The target is a bacterial bifunctional deaminase-reductase domain-containing protein: MDSWSGVPDAFRVTDGPLPAPWEALFGPLRRSKIDDMVVVAQIGQSLDGRIATETGHSHYINGPEALAHLHRLRALVDAVVIGIGTALADNPQLTVRRVAGPQPARVVIDARGRLPSGAKLLAADGVRRLVLAGPGAKPPLPADIEVVPLPRAGGEIAPSAILAALAERGFRRVLIEGGANTISRFLAAKCLDRLHVMVAPIILGSGRASFALPPIERVDEAVLTPMKLHRLGDDVLFDCDLSAQREPVGLANKSM

The starting binder is a nanobody of 119 residues: EVQLVESGGGLVKPGGSLRLSCAASGFTFSNAFMFWFRQAPGKEREFVSAISWDGDTYYADSVKGRFTISRDNAKNSLYLQMNSLRAEDTAVYYCVTALLVGGIIAFYWGQGTLVTVSS

The two are predicted to dock like this:
């Protein structure tokens, strides 16, 4: 019996610490310091900053322990959110398969109604599936899919509007999954409590990693945030605490 | 702009000790995650050690027990104490910081300081 199998239940019902070793990494995700909503994002990258692209050309940058971590996050949250670019590029299932745990609702941000009706994440398997669509977008989706119309600003649906819509529908713990554009938008909008960045292969020896990163010329866009490291097999998880800059969700929560 | 300036490299006999320093500027050092990496001649850069903003330390297996990372936030300085040096520790040692930029971890590198371990 691995130590994980009881953790999703303990996460939801107990006030005490989670069983070792899970408290340090997942305990902070049980409650926000800001309001009643917890928003965590996850992305994988190579040491040189390359990520899985929305086109699907950069698959499997991170190892199996990092993939299990993603599935653990999915098992702890109420809903998983991806952007349409990732949905089209990867056709992901967004299910919990690598670890024990319940399945979250699945949410696609699809401002223009581009999601095909046959997308794997739309499968009727007992969880809610939501498509957040812009005005006039009428995707030809099965009737059991909840299509949520939301306003666009500058061609995009604002992260705060996304989170408010999810909060209205009872989703309190939300995972924003990969794609640099989606993560960057939520980060810039100050809508994240935590960001889990899985970096591969930071601890591997010579012959694996390439240090071809150009200097980041936009240091003024850097977010200086407390970080902790966790080893996940050959990958390193950077656990970024964004609570100090996190904006409240919705109109009632605009105070700093 | 991020600036990382290493010093303290040199020639040392096997079994000897050396202390590397890194002077940092252009970011809030006390909040930053700091690293030492190294690159041996003809090889790829490899992780040596890291220290979090609150002092948690991390080491590659090849240096654990021999190297000690530390920081002095009042001086914006990072240190690497290297003991029991071996020929295979010969490398250029780099001071590195990691910053979150646009949803990715961007690594900023110093110019490096050469450590040569030979009799």
């Amino acid at each position: 019996m691995d130590s994980w199998s009881g953790v999703p239940d303990a996460f939801r019902v107990t006030d005490g610490p989670l069983p070792a070793p899970w408290e340090a990494l997942f305990g902070p995700l049980r409650r926000s310091k800001i309001d009643d909503m917890v928003v965590v994002a996850q992305i994988g990258q190579s040491l040189d900053g390359r990520i899985a692209t929305e086109t699907g050309h950069s698959h499997y940058i991170n190892g199996p322990e990092a993939l299990a971590h993603l599935h653990r996050l999915r098992a702890l949250v109420d809903a998983v959110v991806i952007g349409i670019g990732t949905a089209l590029a990867d056709n992901p299932q967004l299910t919990v398969r690598r670890v024990a745990g319940p399945q979250p609702a699945r949410v696609v941000i699809d401002a223009r109604g581009r999601l095909p009706s046959g997308a794997k994440l739309l499968a009727a398997d007992g969880v809610r599936r939501l498509v957040l669509a812009g005005p006039g977008a009428k995707p030809p989706l099965p009737a059991d899919i909840e299509v949520v119309p939301l306003p666009r600003a500058g061609g995009e649906i604002a992260p705060s509007a996304i989170l408010a819509a999810l909060a209205e529908r009872g989703f309190r713990r939300v995972l924003i999954e990969g794609g640099a554009n989606t993560i960057s938008r939520f980060l810039a909008a100050k809508c994240l409590d935590r960001l889990h960045v899985m970096v591969a292969p930071i601890i591997l020896g010579s012959g694996r990693a390439s240090f071809a990163l150009p200097p980041i010329e936009r240091v003024d866009e850097a977010v200086l945030t407390p970080m902790k490291l966790h080893r996940l097999g050959d990958d390193v998880l950077f656990d970024c605490d964004l609570s100090a800059q996190r904006e409240p969700v919705g109109l009632a929560n605009k105070s700093m | 702009e991020v600036q990382l300036v290493e010093s303290g490299g040199g020639l040392v006999k096997p079994g000897g000790s050396l202390r590397l320093s890194c002077a940092a500027s252009g970011f809030t050092f006390s909040n930053a995650f700091m690293f030492w990496f190294r690159q041996a001649p003809g090889k790829e850069r490899e992780f040596v050690s890291a220290i979090s903003w609150d002092g948690d330390t991390y080491y590659a297996d090849s240096v654990k027990g021999r190297f000690t990372i530390s920081r002095d936030n009042a001086k914006n300085s990072l240190y690497l104490q290297m003991n029991s040096l071996r020929a295979e520790d010969t490398a250029v040692y780099y001071c590195v910081t990691a910053l979150l930029v646009g949803g990715i971890i961007a690594f900023y590198w110093g110019q490096g300081t050469l450590v040569t371990v030979s009799s």

The site is a largely hydrophobic surface of strands and adjoining loops. From the binder's CDR3, Leu100 lies against target Leu187, Leu195 and Val223, while Ile105 meets target Val197, Val199, Met227 and Phe238. CDR1 and CDR2 cover target Pro226 to Leu229, where the binder's Asp54 and Asp56 form salt bridges with target Lys228. Numbering runs sequentially along each chain, without an antibody scheme. Every structure and binding effect here is predicted by computation, not measured.

The first candidate changes valine 101 to glutamate and isoleucine 104 to valine, and is predicted to bind far less tightly than the start. Val101 rests on target Ala222, and Ile104 grazes target Gln45, Gly49 and Ile51. The variant has no reliable placement. A charge beside this nonpolar surface may be costly, but the two changes cannot be separated.

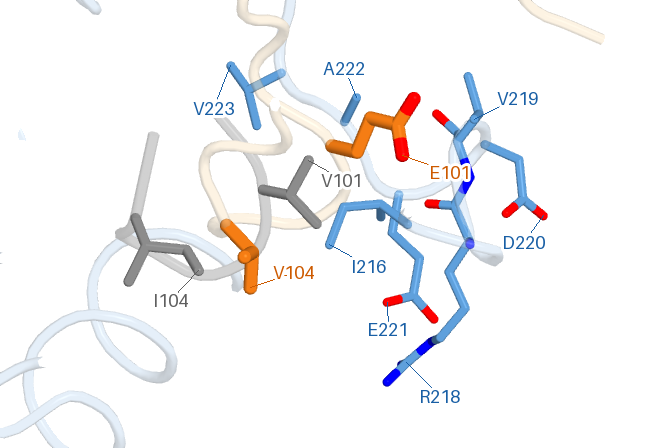
Valine 101 to glutamate and isoleucine 104 to valine, overlaid on the earlier pose near target Ala222 and Val223, with old side chains gray, new ones orange and target residues blue. These views use one predicted model apiece and draw its polar contacts as dashes; the description keeps to bonds found in a majority of the models.

With leucine 100 changed to tyrosine, the binder is expected to attach far less firmly. Leu100 fits among aliphatic target side chains and makes a backbone hydrogen bond with target Val223. No convincing complex emerges with tyrosine, whose ring and hydroxyl are probably too bulky or polar for that recess.

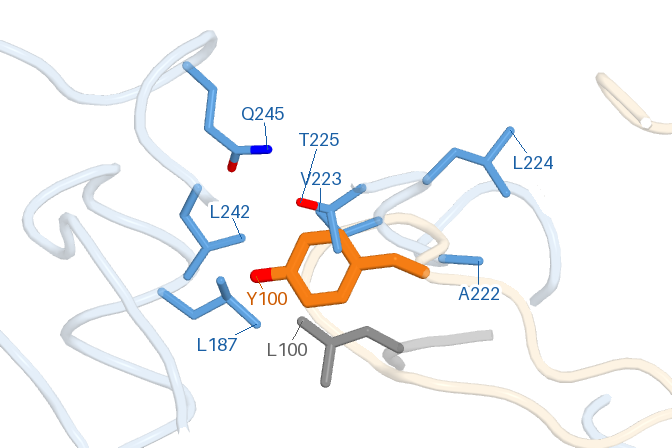
Leucine 100 to tyrosine, overlaid on the earlier pose near target Leu187, Val223 and Thr225.

Together, asparagine 31 to serine and valine 101 to glycine appear to disfavor binding strongly in the model. Asn31 only brushes target Thr225, whereas Val101 covers target Ala222. Glycine would remove that cover and loosen CDR3, making it the likelier culprit, though the variant gives no dependable structure to check.

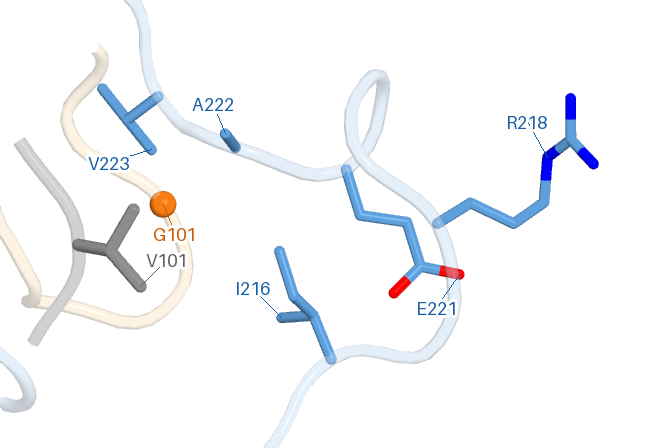
Valine 101 to glycine, beside target Glu221, Ala222 and Val223.

After changing phenylalanine 35 to tyrosine and tyrosine 58 to leucine, predicted affinity is far lower. The original rings lie against target Phe238 and Leu229, respectively, and the new arrangement is uncertain. Either a hydroxyl in a nonpolar contact or the loss of the ring at 58 could be responsible.

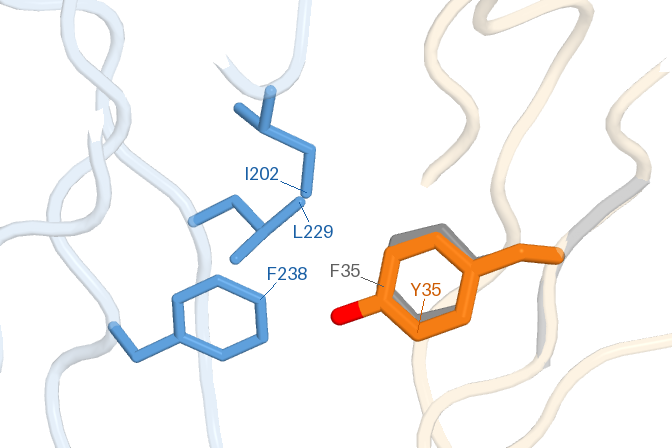
Phenylalanine 35 to tyrosine, overlaid on the earlier pose near target Ile202, Leu229 and Phe238.

The candidate combining tyrosine 58 to tryptophan and glycine 103 to methionine is predicted to bind less tightly. Tryptophan keeps the contact with target Leu229. Methionine reaches target Ile43, Ile51, Ala180, Ile183 and Ser184, where glycine made only glancing contacts. Meanwhile, the binder's Leu100 trades target Leu187 for Cys240, so accommodating methionine may shift the loop unfavorably.

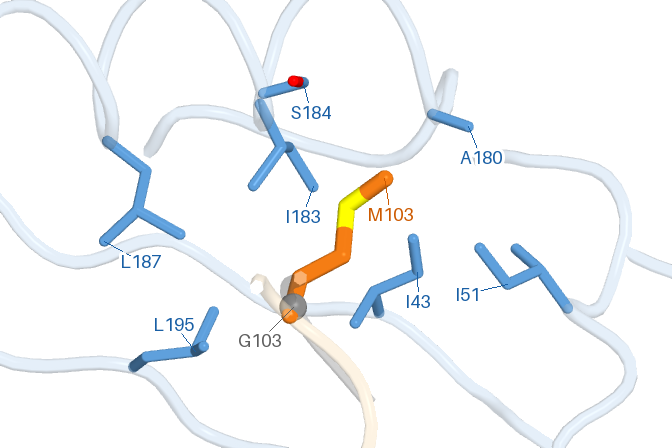
Glycine 103 to methionine, among target Ile43, Ile51, Ile183 and Ser184.

Carrying leucine 100 to tyrosine and alanine 106 to arginine, the binder is expected to hold far more weakly. Ala106 has no steady contact to lose, and the variant cannot be placed with confidence. Tyrosine alone already did comparable damage, and arginine does not rescue it.

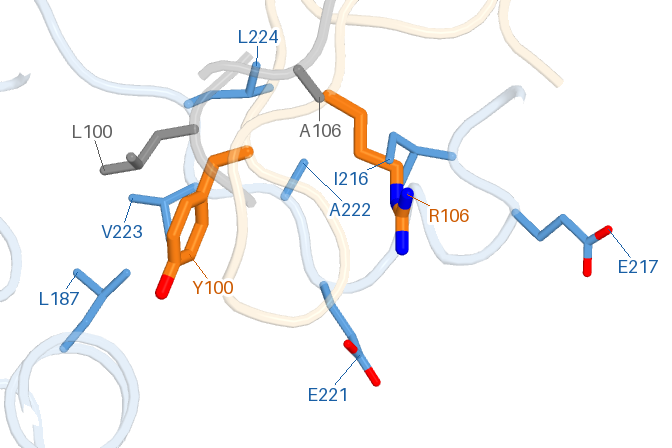
Leucine 100 to tyrosine and alanine 106 to arginine, overlaid on the earlier pose near target Leu187, Ile216 and Val223.

As a pair, asparagine 31 to isoleucine and alanine 98 to glycine appear to favor binding in the model. Ile31 settles against target Leu224, replacing a marginal polar residue with a hydrophobic contact. Gly98 still skims target Met227 but no longer Phe238, and the binder's Arg45 leaves target Phe211. Isoleucine offers the readier explanation, although neither change is isolated. Both enter the working design.

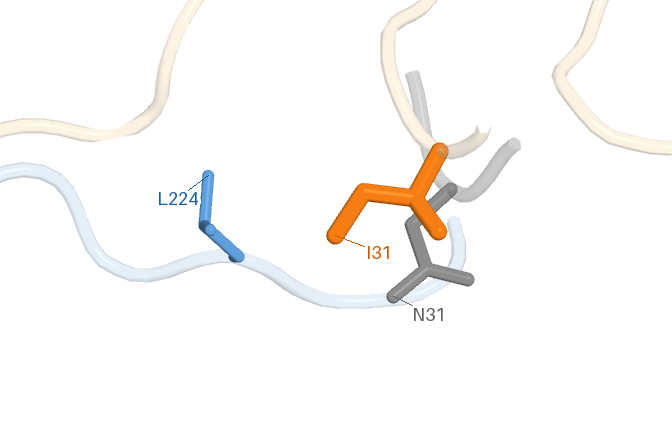
Asparagine 31 to isoleucine, beside target Leu224.

After changing alanine 106 to valine, computed affinity is about the same. Valine just reaches target Ile216, and the binder's Ile104 closes on target Ile51. These additions seem too marginal to matter, and the working design keeps alanine.

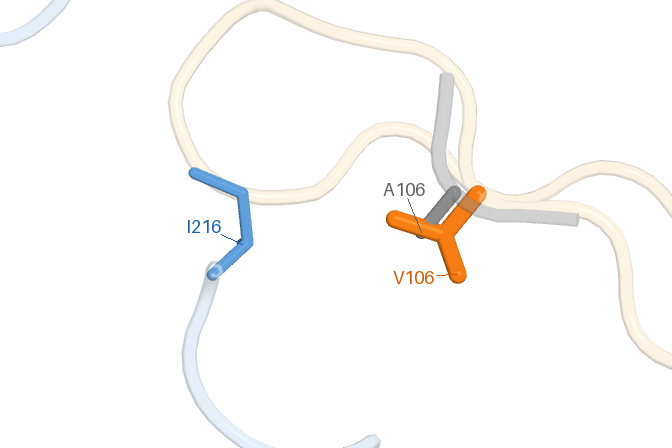
Alanine 106 to valine, beside target Ile216.

Taken alone, phenylalanine 33 to isoleucine is predicted to make binding far tighter. Both side chains contact target Met227 and Leu229, so the visible difference lies next door, where the binder's Ser52, Trp53 and Asp56 gain contact with target Lys228. The smaller, branched side chain may let CDR2 close around that lysine. Ile33 joins the working design.

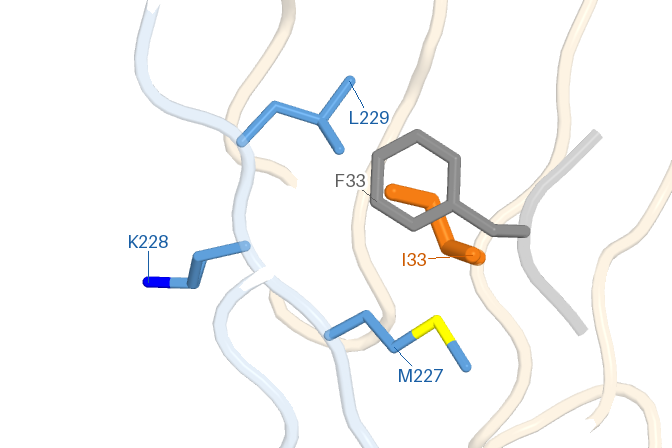
Phenylalanine 33 to isoleucine, beside target Met227, Lys228 and Leu229.

With tyrosine 58 changed to valine and glycine 103 to methionine, the binder is expected to attach far less firmly. In the working design, Tyr58 lies on target Leu229 and hydrogen-bonds to its backbone. Valine does neither and meets target Arg231, which loses its salt bridge to the binder's Asp61. Methionine again reaches target Ile43 and Ile183, but those extra contacts do not save the pair.

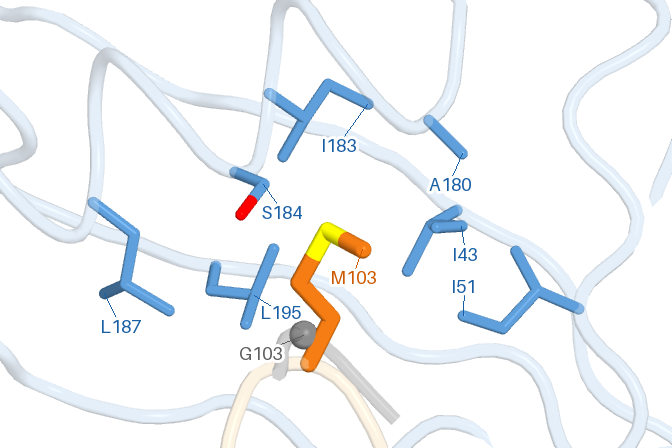
Glycine 103 to methionine, among target Ile43, Ala180, Ile183 and Ser184.

Together, leucine 100 to isoleucine and isoleucine 105 to arginine weigh heavily against predicted binding. Leu100 now sits among target Leu195, Val223, Thr225 and Cys240, and Ile105 against target Val197, Met227 and Phe238. The variant finds no clear pose. Burying arginine there should be expensive, and the altered branching at 100 may add to the cost.

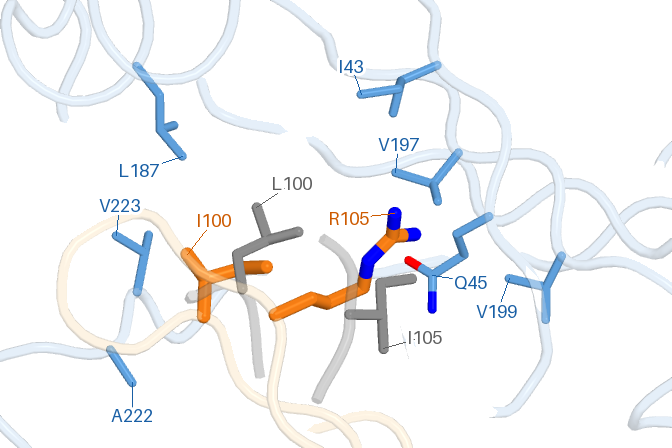
Isoleucine 105 to arginine and leucine 100 to isoleucine, overlaid on the earlier pose near target Gln45, Val197 and Val223.

After changing only tyrosine 58 to valine, modelled affinity is far lower. Valine touches target Leu229 and Arg231 but cannot supply the hydrogen bond, and the binder's Asp56 and Leu99 lose packing against target Lys228 and Leu224, respectively. Valine is therefore enough for a large predicted loss without Met103.

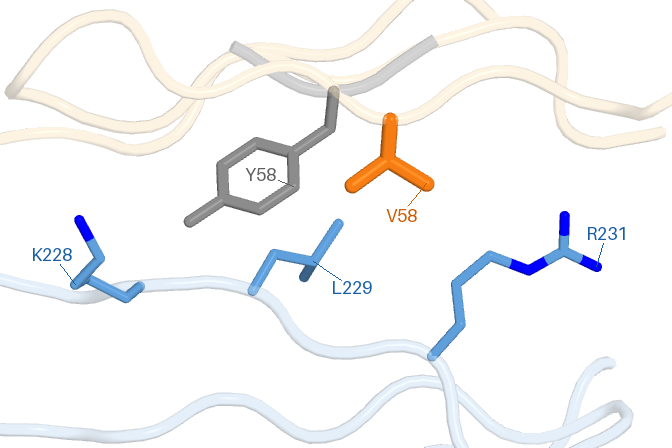
Tyrosine 58 to valine, near target Lys228, Leu229 and Arg231.

The isoleucine 105 to phenylalanine candidate is predicted to bind far less tightly than the working design. The backbone hydrogen bond to target Gln45 survives, as do contacts with target Met227 and Phe238. However, the ring misses target Val197, and the binder's Tyr108 leaves target Ile216. This pocket seems to select for shape as well as hydrophobicity.

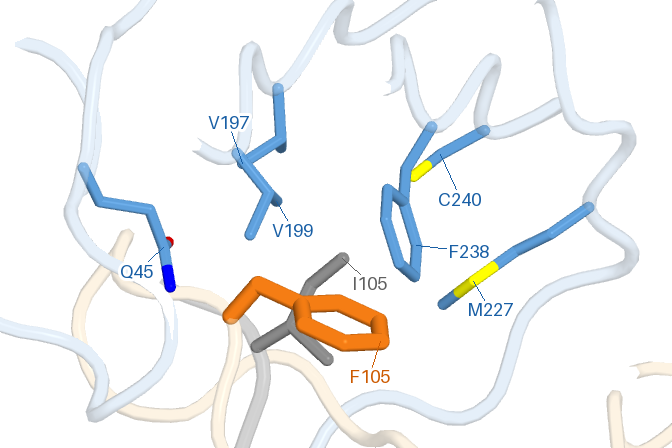
Isoleucine 105 to phenylalanine, among target Gln45, Val197, Met227 and Phe238.

Carrying tyrosine 58 to histidine and phenylalanine 107 to serine, the binder is expected to grip far more weakly. Serine cannot replace the ring of Phe107 against target Phe238, and histidine may be too short to reach the backbone of target Leu229. With no trustworthy structure for the variant, either could explain the loss.

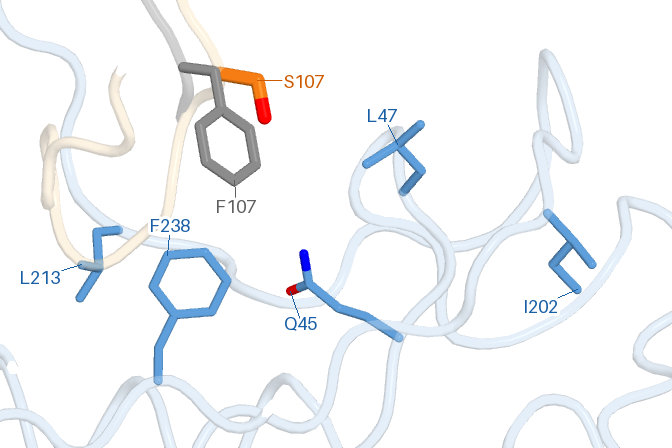
Phenylalanine 107 to serine, near target Leu47, Ile202 and Phe238.

On its own, isoleucine 104 to leucine appears roughly neutral for predicted binding. Isoleucine contacts target Gly49 and Ile51, while leucine keeps Ile51 and exchanges Gly49 for target Ile43 and Gln45. That looks like an even trade between similar side chains, and Ile104 stays.

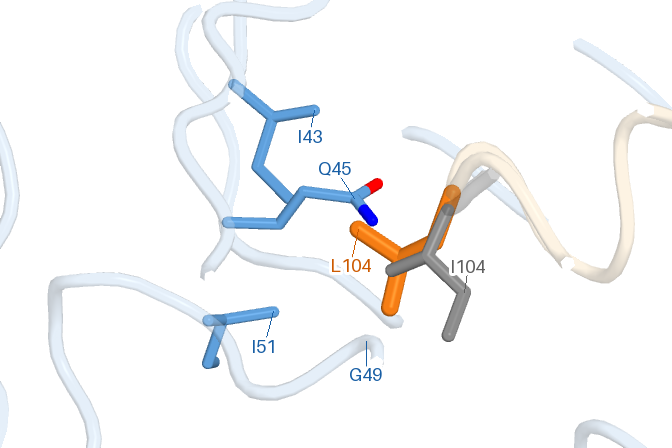
Isoleucine 104 to leucine, among target Ile43, Gln45, Gly49 and Ile51.

After changing tyrosine 58 to tryptophan, computed affinity is essentially unchanged. Tryptophan preserves both the packing on target Leu229 and the hydrogen bond to its backbone, which probably explains the tolerance. This also points to Met103 as the liability in their earlier pairing, although the background differed. The working design keeps tyrosine.

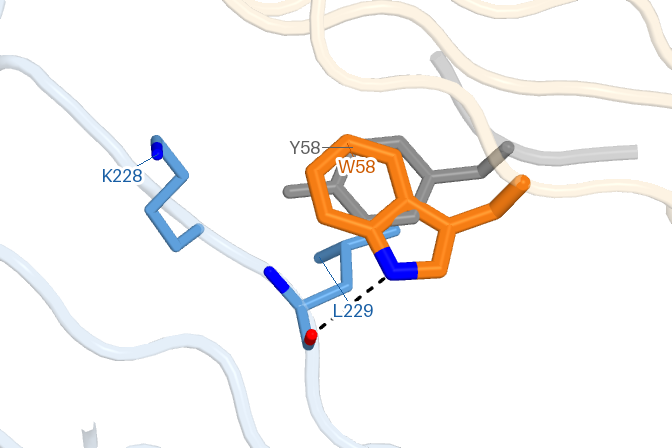
Tyrosine 58 to tryptophan, beside target Lys228 and Leu229.

The candidate with tyrosine 58 to isoleucine and leucine 100 to threonine is predicted to bind far less tightly. Isoleucine has no side-chain donor for target Leu229, and threonine is shorter and more polar than the leucine beside target Leu195 and Val223. No reliable complex results, and both changes may contribute.

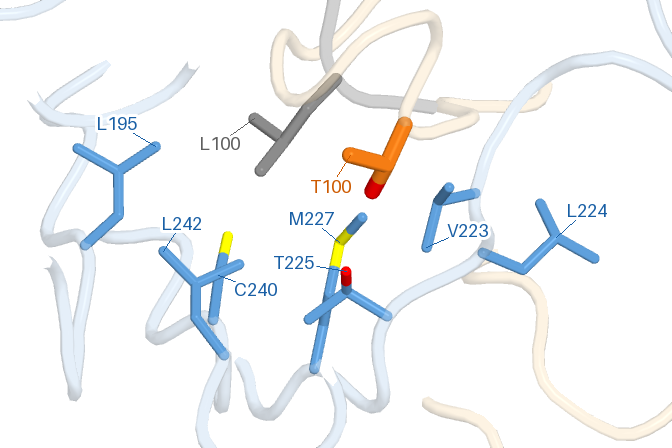
Leucine 100 to threonine, near target Leu195, Val223, Thr225 and Cys240.

The best design overall carries asparagine 31 to isoleucine, phenylalanine 33 to isoleucine and alanine 98 to glycine. Its interface is confidently modelled, and it is predicted to bind far better than the start.

Its sequence is: EVQLVESGGGLVKPGGSLRLSCAASGFTFSIAIMFWFRQAPGKEREFVSAISWDGDTYYADSVKGRFTISRDNAKNSLYLQMNSLRAEDTAVYYCVTGLLVGGIIAFYWGQGTLVTVSS

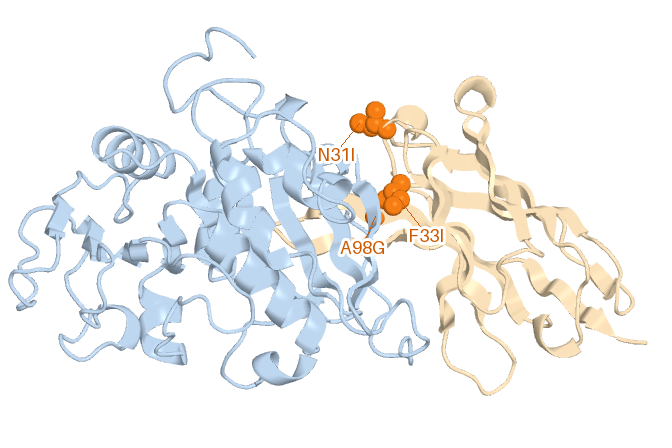
The final complex, with the target pale blue, the binder pale orange and the side chains that differ from the start as orange spheres.

For this target, the predictions favor closely fitted aliphatic side chains in CDR3: leucine at 100 and isoleucine at 105, with backbone hydrogen bonds to target Val223 and Gln45, respectively. Position 104 accepts isoleucine or leucine, and 106 alanine or valine. In CDR1 they favor isoleucine over phenylalanine at 33, and Ile31 in combination with Gly98 of CDR3. In CDR2 they favor a large aromatic hydrogen-bond donor at 58, while the untested Asp54 and Asp56 pair with target Lys228.

The predictions argue against tyrosine at 100, phenylalanine at 105 and valine at 58. On the weaker evidence of paired changes, they also discourage putting charge into the hydrophobic contacts and favor keeping the binder's Phe35, Val101, Gly103 and Phe107. Across this site, fit appears to count for more than added bulk.